# Reading a nanobody interface on a VapC toxin

The target is a VapC family toxin from a type II toxin-antitoxin system of a Xanthobacteraceae bacterium: MRWRGSSYPKELIWPTNCSLSAGGKRRRNSVARVVLDSSALLAFINGEPGREKVAIRLPEAIISAVNYAEVVSKLIAKGGTPAQVTAILDVIDIEIVAFDQSQATTAGNLIHQTKDFGLSLGDRACLALALHDSSSAMTTDKIWEKAAHGTGIIVELAR

The starting binder is a nanobody (VHH): QVQLQESGGGLVQSGGSLRLSCAASRNILDFLSMGWYRQAPGNQRELVASIAVFGNLEYVDSVKGRFTISRDIAENTVYLQMNSLNPEDTAVYYCKGTLVRRTYVYDYWGKGTQVTVSS

Modelled complex:
Amino acid sequence: MRWRGSSYPKELIWPTNCSLSAGGKRRRNSVARVVLDSSALLAFINGEPGREKVAIRLPEAIISAVNYAEVVSKLIAKGGTPAQVTAILDVIDIEIVAFDQSQATTAGNLIHQTKDFGLSLGDRACLALALHDSSSAMTTDKIWEKAAHGTGIIVELAR
Amino acid sequence: QVQLQESGGGLVQSGGSLRLSCAASRNILDFLSMGWYRQAPGNQRELVASIAVFGNLEYVDSVKGRFTISRDIAENTVYLQMNSLNPEDTAVYYCKGTLVRRTYVYDYWGKGTQVTVSS
């Protein structure tokens, strides 16, 4: 019986039949935050390959409001009601960052470096937030390693 | 407190069927996922089947087409229908429920139920 996401604030939440899976507690020096794209958060929610790596990073994760909207849309399309989708996202409690004009400009400017790899506006919104937050970006899509080449963004693959 | 109670294990002849049940002490939609794992002597516990909160299913290849995971939300119960059993399916079967809380993931396990398939 183990869980993911953090290790040991065992004092916080150590039921007798429960194990802590995934690593470690929430790190206090989480200047090394990670920005999730929609594919990473969806892999976690839907139990897809890569869910374990997302679970490990979840305590340090943030998400752009653009990618959050994509997650909501895809869960509804999969048959979730708005109420169910809201309930699970509220329990996960990932920090959502508003998509402002500065990030929008950065996402637009990324087109030159990413266009040959087919990254969507949503993908570039994720990368823009990673740049602005000085954080890595996590995705299930291996093409991001190539697409972010030369941008200064570190890509973490969920798979 | 989260408790998971398995039932339905037992001895069955090769080619037979069993249905395992996992009764949860809370609403099963509170779990991000629920599933079945098994452990044979000398082996590590392995995934058999899981169902995510929004219905995505996962099966290990060796059971595809033979096993079906399902749930009854009103009864807070997850099932594993096991058909066409063979001796290699002999193991202790464990129910697992995964919760998430404020970005932390928690796995809860039942005590397990023995399934023995005779040749």
């Amino acid at each position: 019986m183990r869980w993911r996401g953090s290790s040991y604030p065992k004092e916080l939440i150590w039921p007798t039949n429960c194990s802590l899976s995934a690593g470690g507690k929430r790190r206090r020096n989480s200047v090394a935050r990670v920005v999730l794209d929609s594919s990473a958060l969806l892999a976690f929610i839907n139990g897809e390959p890569g869910r374990e790596k997302v679970a490990i990073r979840l305590p340090e994760a943030i998400i752009s409001a653009v990618n959050y909207a994509e997650v909501v849309s895809k869960l509804i399309a999969k048959g979730g009601t708005p109420a169910q989708v809201t309930a699970i996202l509220d329990v996960i409690d990932i920090e959502i960052v508003a998509f402002d004009q500065s990030q929008a400009t950065t996402a637009g400017n990324l087109i030159h470096q990413t266009k040959d790899f087919g990254l969507s506006l949503g993908d570039r919104a994720c990368l823009a937030l990673a740049l602005h937050d000085s954080s890595s970006a996590m995705t299930t899509d291996k093409i991001w390693e190539k697409a972010a080449h030369g941008t200064g963004i570190i890509v973490e693959l969920a798979r | 407190q989260v408790q998971l109670q398995e039932s339905g294990g037992g001895l069955v002849q090769s080619g037979g069927s069993l249905r395992l049940s996992c009764a949860a002490s809370r609403n099963i939609l509170d779990f991000l996922s629920m599933g079945w794992y098994r452990q044979a002597p000398g082996n590590q516990r392995e995934l058999v089947a899981s169902i995510a909160v929004f219905g995505n299913l996962e099966y290990v290849d060796s059971v595809k087409g033979r096993f079906t995971i399902s749930r009854d939300i009103a009864e807070n119960t997850v099932y594993l229908q096991m058909n066409s059993l063979n001796p290699e399916d002999t193991a202790v079967y464990y129910c697992k429920g995964t919760l998430v809380r404020r970005t932390y993931v928690y796995d809860y396990w039942g005590k397990g139920t023995q399934v023995t398939v005779s040749s």

Numbering is sequential along each chain rather than by an antibody scheme. All structures and outcomes here are computed predictions, not measurements.

The site includes helical target residues Phe44, Ile45, Asn46, Arg51, Leu58, Leu75, Ile88 and Ile92, along with nearby loops. All three of the binder's variable loops, CDR1, CDR2 and CDR3, reach it. Each trial edits the template, meaning the best design so far.

## Trial 1: positions 29 and 105

Binder Leu29 in CDR1 grazes target Gln84, and Val105 in CDR3 rests on target Phe44. Is predicted binding lower or higher after p.Leu29Arg and p.Val105Leu?

Result: Higher, and both edits enter the template. Arg29 packs against target Gln84, while Leu105 reaches target Ala55 as well as Phe44. The pose shifts, with binder Phe54 gaining target Lys78 and binder Val53 loosening from target Ile88. Longer side chains may fill the interface better, but neither edit can be credited alone.

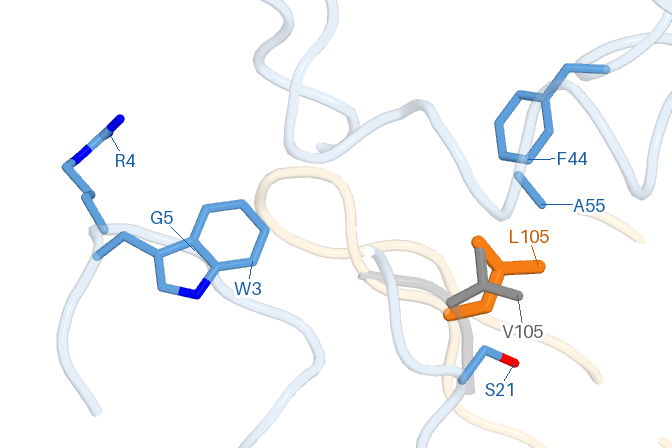
The p.Val105Leu edit near target Phe44 and Ala55, with the old side chain gray, the new one orange and target residues blue. Here and below, any dashes link polar atoms that lie close in one sampled model; the text counts only contacts that most of the models share.

## Trial 2: positions 53 and 100

Binder Val53 in CDR2 brushes target Ile45 and Ile88, and Val100 in CDR3 packs against target Phe44 and Ile92. Is combining p.Val53Phe with p.Val100Pro predicted to be harmful or helpful?

Result: Very harmful, apparently, so the template stays. The variant has no reliable pose from which to read contacts. Proline could distort the CDR3 backbone, or phenylalanine could crowd CDR2.

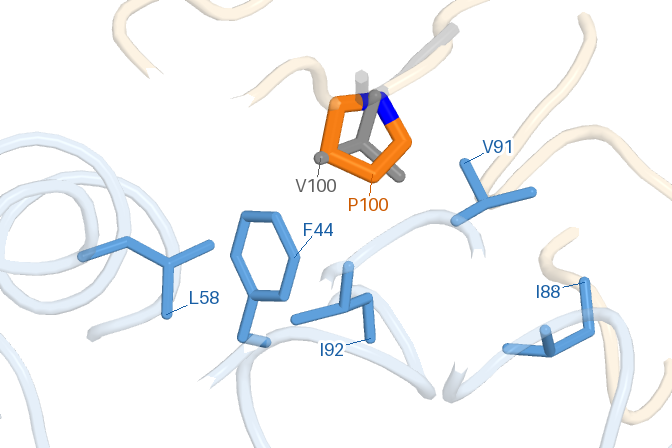
The p.Val100Pro edit with target Phe44, Leu58, Ile88, Val91 and Ile92.

## Trial 3: positions 104 and 105

In CDR3, binder Tyr104 lies against target Pro59, and Leu105 against target Phe44 and Ala55. Claim: the variant with p.Tyr104Trp and p.Leu105Met is predicted to bind about as well as the template. True or false?

Result: False; it is predicted to bind worse and is dropped. Trp104 trades target Pro59 for Ser19, and Met105 touches target Trp14 and Phe44. As the pose moves, binder Phe54 loses target Lys78, and binder Thr103 loses target Leu58 and its backbone hydrogen bond to target Ile92. The new side chains seem to settle at their neighbor's expense.

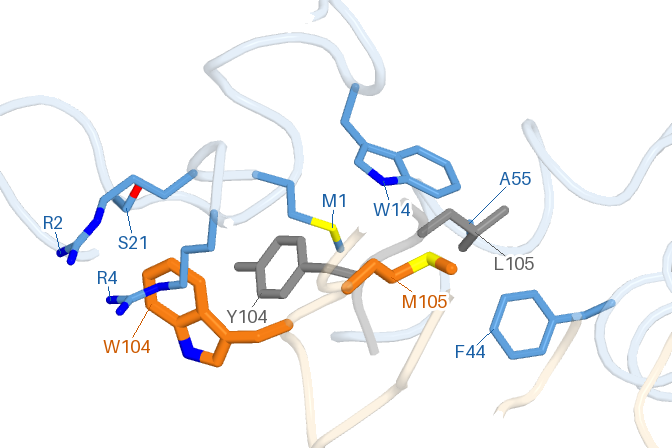
The p.Tyr104Trp and p.Leu105Met edits with target Trp14, Ser21, Phe44 and Ala55.

## Trial 4: positions 52 and 54

In CDR2, binder Ala52 touches target Asn46, while Phe54 nestles among target Ile45, Leu75, Lys78, Gly80, Gln84, Val85 and Ile88. What do p.Ala52Leu and p.Phe54Leu do to predicted binding?

Result: They impair it severely, and the template stands. The model cannot place this variant with confidence. Leucine may fill the largely hydrophobic pocket less well than the flat ring of Phe54, although the edits are not tested separately.

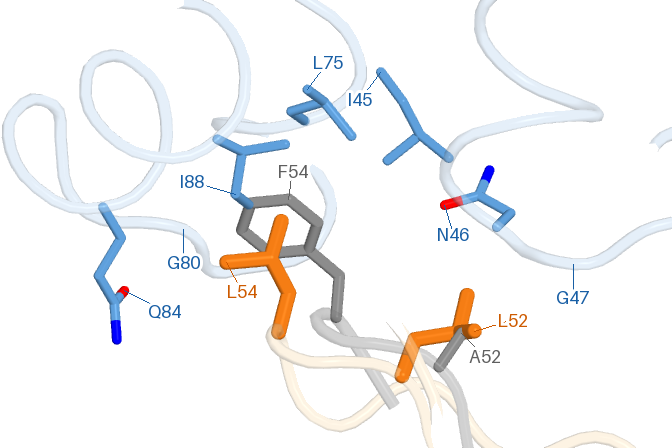
The p.Phe54Leu and p.Ala52Leu edits with target Ile45, Asn46, Leu75 and Ile88.

## Trial 5: positions 100 and 104

Binder Val100 contacts target Phe44 and Ile92, and Tyr104 contacts target Pro59. Is predicted binding lower or higher after p.Val100Tyr and p.Tyr104Asp?

Result: Lower, so neither is kept. Tyr100 adds target Leu58 and Val91, but Asp104 finds no lasting partner. In the shifted pose, binder Ser33 hydrogen-bonds to target Arg51 and binder Val53 regains target Ile88. However, binder Leu32, Phe54 and Glu58 lose target Ile45, Lys78 and Arg51 respectively, the last a salt bridge. The losses presumably outweigh the gains.

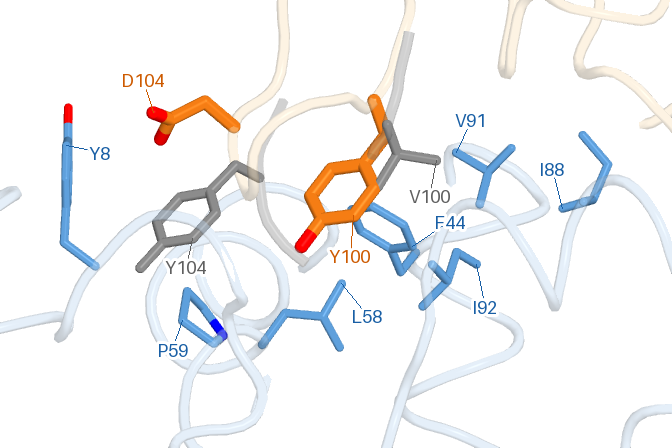
The p.Val100Tyr and p.Tyr104Asp edits with target Phe44, Leu58, Pro59, Val91 and Ile92.

## Trial 6: positions 29 and 108

Binder Arg29 packs against target Gln84, while Tyr108 in CDR3 has no persistent contact in the template. Are p.Arg29Ser and p.Tyr108Trp together predicted to be harmful or helpful?

Result: Harmful, apparently, and the template is unchanged. Neither new residue holds on to the target, and binder Phe54 loses target Lys78. Serine is probably too short to reach target Gln84, though the tryptophan may also matter.

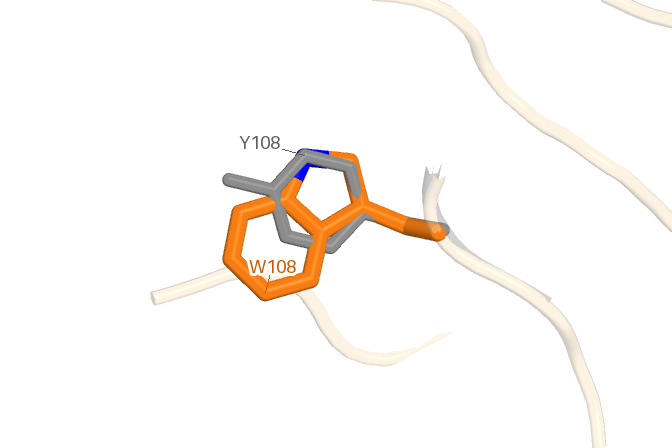
The p.Tyr108Trp edit, with the old binder laid onto the new pose and no target residue near enough to draw.

## Trial 7: positions 29 and 102

Binder Arg29 leans on target Gln84, and Arg102 in CDR3 forms a backbone-to-backbone hydrogen bond with target Val91. Claim: p.Arg29Ala with p.Arg102Met leaves predicted binding about equal to the template's. True or false?

Result: False; predicted binding is worse, and the pair is discarded. Met102 keeps the backbone bond, but Ala29 loses target Gln84. This second setback with a short residue at 29 suggests that reach matters there, though neither trial isolates it.

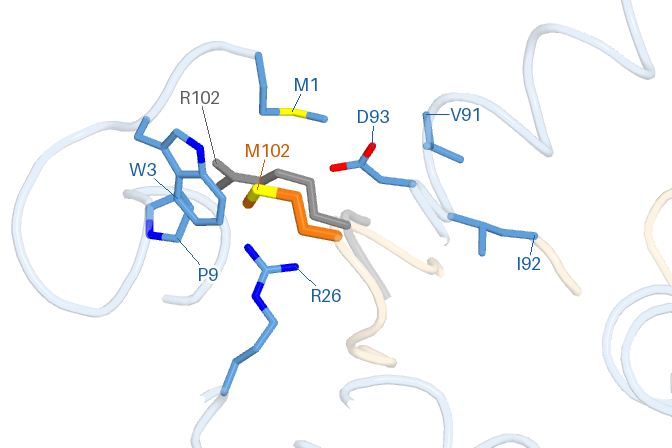
The p.Arg102Met edit with target Val91, Ile92 and Asp93.

## Trial 8: position 103

Binder Thr103 in CDR3 packs against target Leu58 and Pro59, and its backbone hydrogen-bonds to that of target Ile92. What does p.Thr103Leu do to predicted binding?

Result: It impairs binding in the model, so threonine stays. Leu103 keeps all those contacts and adds target Ile94, while the pose shifts. The contacts do not explain the decline. Possibly the compact, beta-branched threonine better suits the backbone pairing.

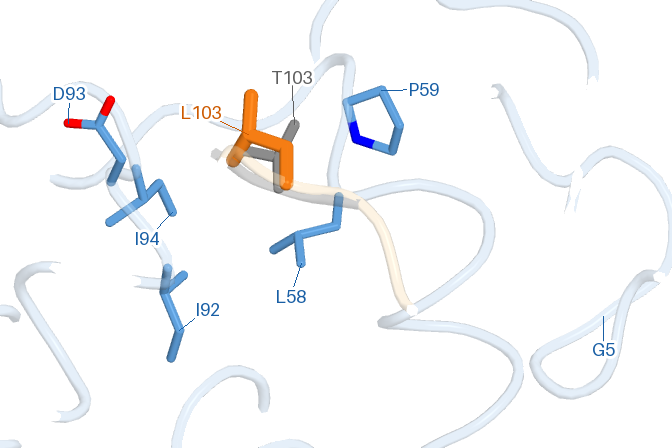
The p.Thr103Leu edit with target Leu58, Pro59, Ile92 and Ile94.

## Trial 9: position 100

Binder Val100 sits on target Phe44 and Ile92. Is predicted binding lower or higher after p.Val100Met?

Result: Much lower, and valine remains. Met100 adds target Leu58 and Val91, but the pose moves. Binder Leu32 loses target Ile45, and binder Thr103 loses target Leu58 and the backbone bond to target Ile92. Like tyrosine earlier, methionine seems to gain contacts by displacing others. Size alone is not the explanation, since the variant carrying the larger tyrosine suffers less.

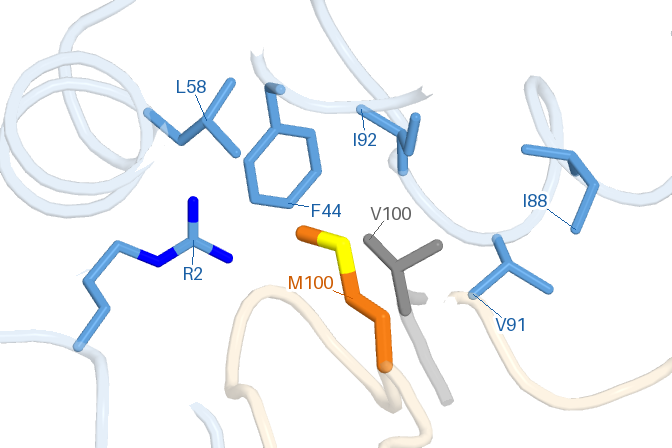
The p.Val100Met edit with target Phe44, Leu58, Val91 and Ile92.

## Trial 10: position 32

In the template, binder Leu32 in CDR1 packs against target Phe44, Ile45 and Ile88. Is p.Leu32Phe predicted to be harmful or helpful?

Result: Very harmful, apparently, so leucine stays. No trustworthy pose emerges. Both residues are hydrophobic, which suggests a problem of shape: a rigid ring may not fit where leucine does.

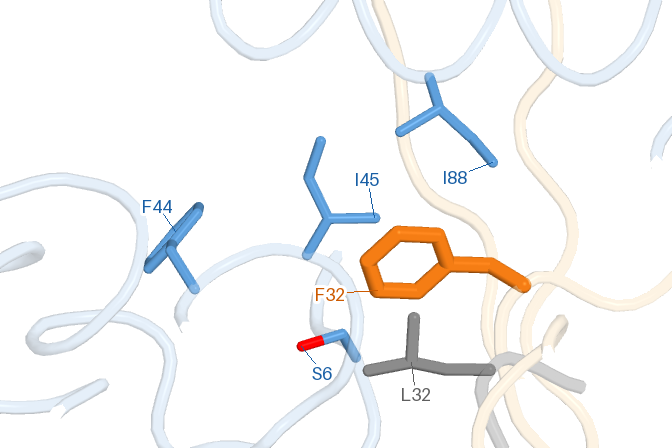
The p.Leu32Phe edit with target Phe44, Ile45 and Ile88.

## Trial 11: positions 56 and 58

In CDR2, binder Asn56 packs on target Asn46 and hydrogen-bonds to its backbone, while Glu58 forms a salt bridge with target Arg51. Claim: the variant with p.Asn56His and p.Glu58Trp is predicted to bind about as well as the template. True or false?

Result: False; it is predicted to bind far worse and is set aside. His56 still touches target Asn46 but lacks the hydrogen bond, and Trp58 exchanges the salt bridge for packing on target Pro49. The pose shifts, and binder Val53 regains target Ile88. Binder Phe54 and Tyr104 lose target Lys78 and Pro59 respectively, and the backbone bond of binder Thr103 breaks. Packing seems a poor substitute for these polar pairings.

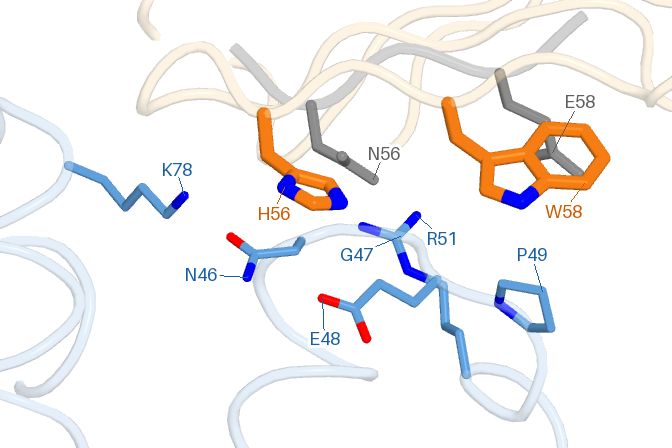
The p.Asn56His and p.Glu58Trp edits with target Asn46, Pro49 and Arg51.

## Trial 12: positions 54 and 103

Binder Phe54 occupies the pocket around target Ile45, Leu75 and Ile88. Binder Thr103 touches target Leu58 and Pro59 and pairs with the backbone of target Ile92. What do p.Phe54Tyr and p.Thr103Phe do to predicted binding?

Result: They impair it severely, and the template holds. The variant's placement is too uncertain to interpret. Tyrosine could bury an unpartnered hydroxyl, and phenylalanine could crowd position 103, where leucine is already unfavorable.

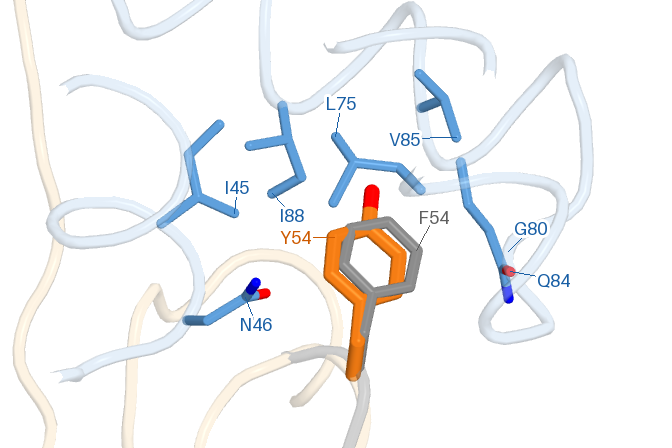
The p.Phe54Tyr edit with target Ile45, Leu75, Val85 and Ile88.

## Trial 13: position 52

Binder Ala52 touches only target Asn46. Is predicted binding lower or higher after p.Ala52Trp?

Result: Higher, and the edit joins the template. Trp52 spreads across target Asn46, Gly47 and Arg51. As the pose adjusts, binder Tyr104 gains target Trp14 and binder Leu32 loses target Ile88. The broad indole ring probably covers surface that alanine leaves open. Since bulk is tolerated here, suspicion in trial 4 falls more on p.Phe54Leu, though leucine at 52 remains untested alone.

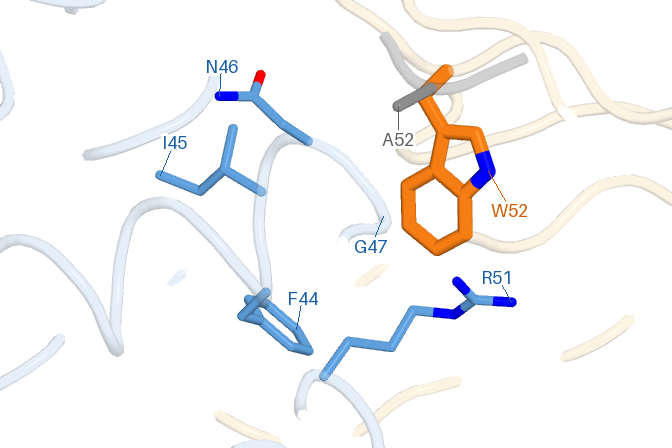
The p.Ala52Trp edit with target Asn46, Gly47 and Arg51.

## Trial 14: positions 56 and 105

Binder Asn56 now hydrogen-bonds to target Lys78 as well as the backbone of target Asn46, and Leu105 packs on target Phe44. Are p.Asn56Asp and p.Leu105Phe together predicted to be harmful or helpful?

Result: Very harmful, apparently, so neither is adopted. Asp56 forms a salt bridge with target Lys78, but loses the bond to target Asn46 and sits near the similarly charged target Glu48. Phe105 adds target Ile13 and Ala55, while binder Val100 loses target Phe44 and binder Thr103 loses target Leu58 and its backbone bond. Charge repulsion and crowding are both plausible causes.

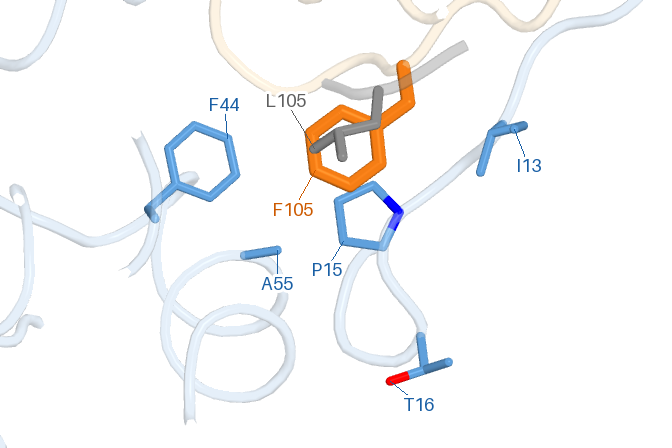
The p.Leu105Phe edit with target Ile13, Phe44 and Ala55.

## Trial 15: positions 26 and 106

Binder Arg26 in CDR1 has no stable target contact, and Tyr106 in CDR3 only skims target Ile13. Claim: p.Arg26Pro with p.Tyr106Gln leaves predicted binding about equal to the template's. True or false?

Result: False; predicted binding is worse, and the template stays. Neither new residue engages the target, yet the pose shifts. Binder Val100 gains target Val91, but binder Arg102 loses its backbone bond to that residue. Binder Phe54 and Thr103 lose target Lys78 and Leu58 respectively. The effect is probably indirect, perhaps through loop shape.

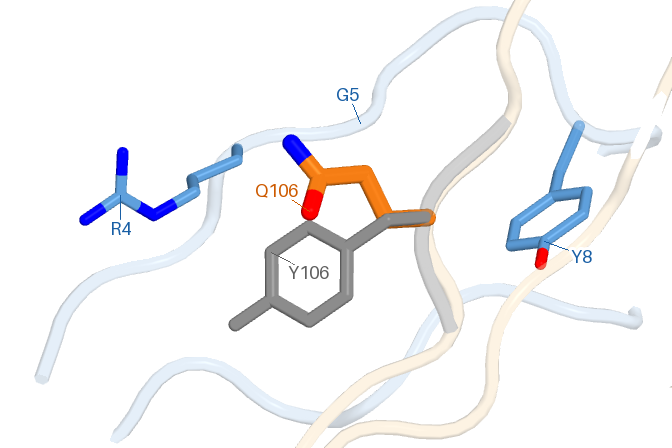
The p.Tyr106Gln edit near target Arg4, Gly5 and Tyr8, with the old binder laid onto the new pose.

## The best design

The best design comes from trial 13 and carries p.Leu29Arg, p.Ala52Trp and p.Val105Leu. It is predicted to bind far better than the starting nanobody, and its interface is modelled with confidence.

Its sequence is: QVQLQESGGGLVQSGGSLRLSCAASRNIRDFLSMGWYRQAPGNQRELVASIWVFGNLEYVDSVKGRFTISRDIAENTVYLQMNSLNPEDTAVYYCKGTLVRRTYLYDYWGKGTQVTVSS

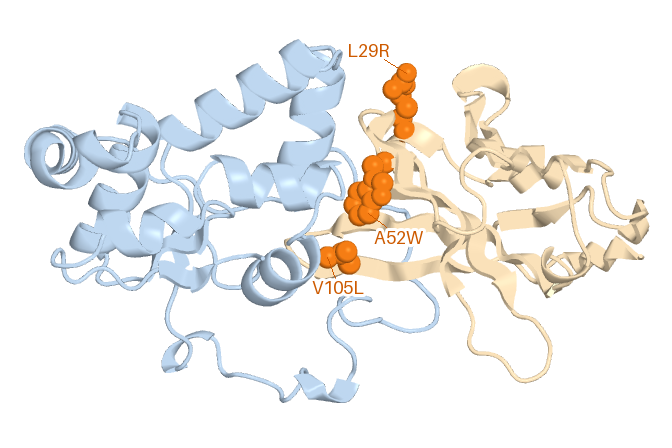
The whole final complex, with the target pale blue, the binder pale orange and side chains that differ from the start as orange spheres.

## What this target wants

The predictions favor moderately sized aliphatic side chains around target Phe44: binder Leu32, Val100 and Leu105. Beside them, binder Arg102 and Thr103 pair with the backbone of target Val91 and Ile92, and Tyr104 rests on target Trp14 and Pro59.

In CDR2, they favor phenylalanine at 54 for the pocket lined by target Ile45, Leu75, Val85 and Ile88, and a broad tryptophan at 52 over target Asn46, Gly47 and Arg51. Neutral Asn56 supplies hydrogen bonds to target Asn46 and Lys78, and acidic Glu58 pairs with target Arg51. Arginine at 29 accompanies better predictions than serine or alanine, although it is not among the final interface contacts.

Single edits argue against phenylalanine at 32, methionine at 100 and leucine at 103. Paired edits, less conclusively, argue against replacing Phe54, adding negative charge at 56 or putting proline in these loops. Above all, the predictions discourage gaining contacts at one position at the cost of the hydrogen bonds and packing around it.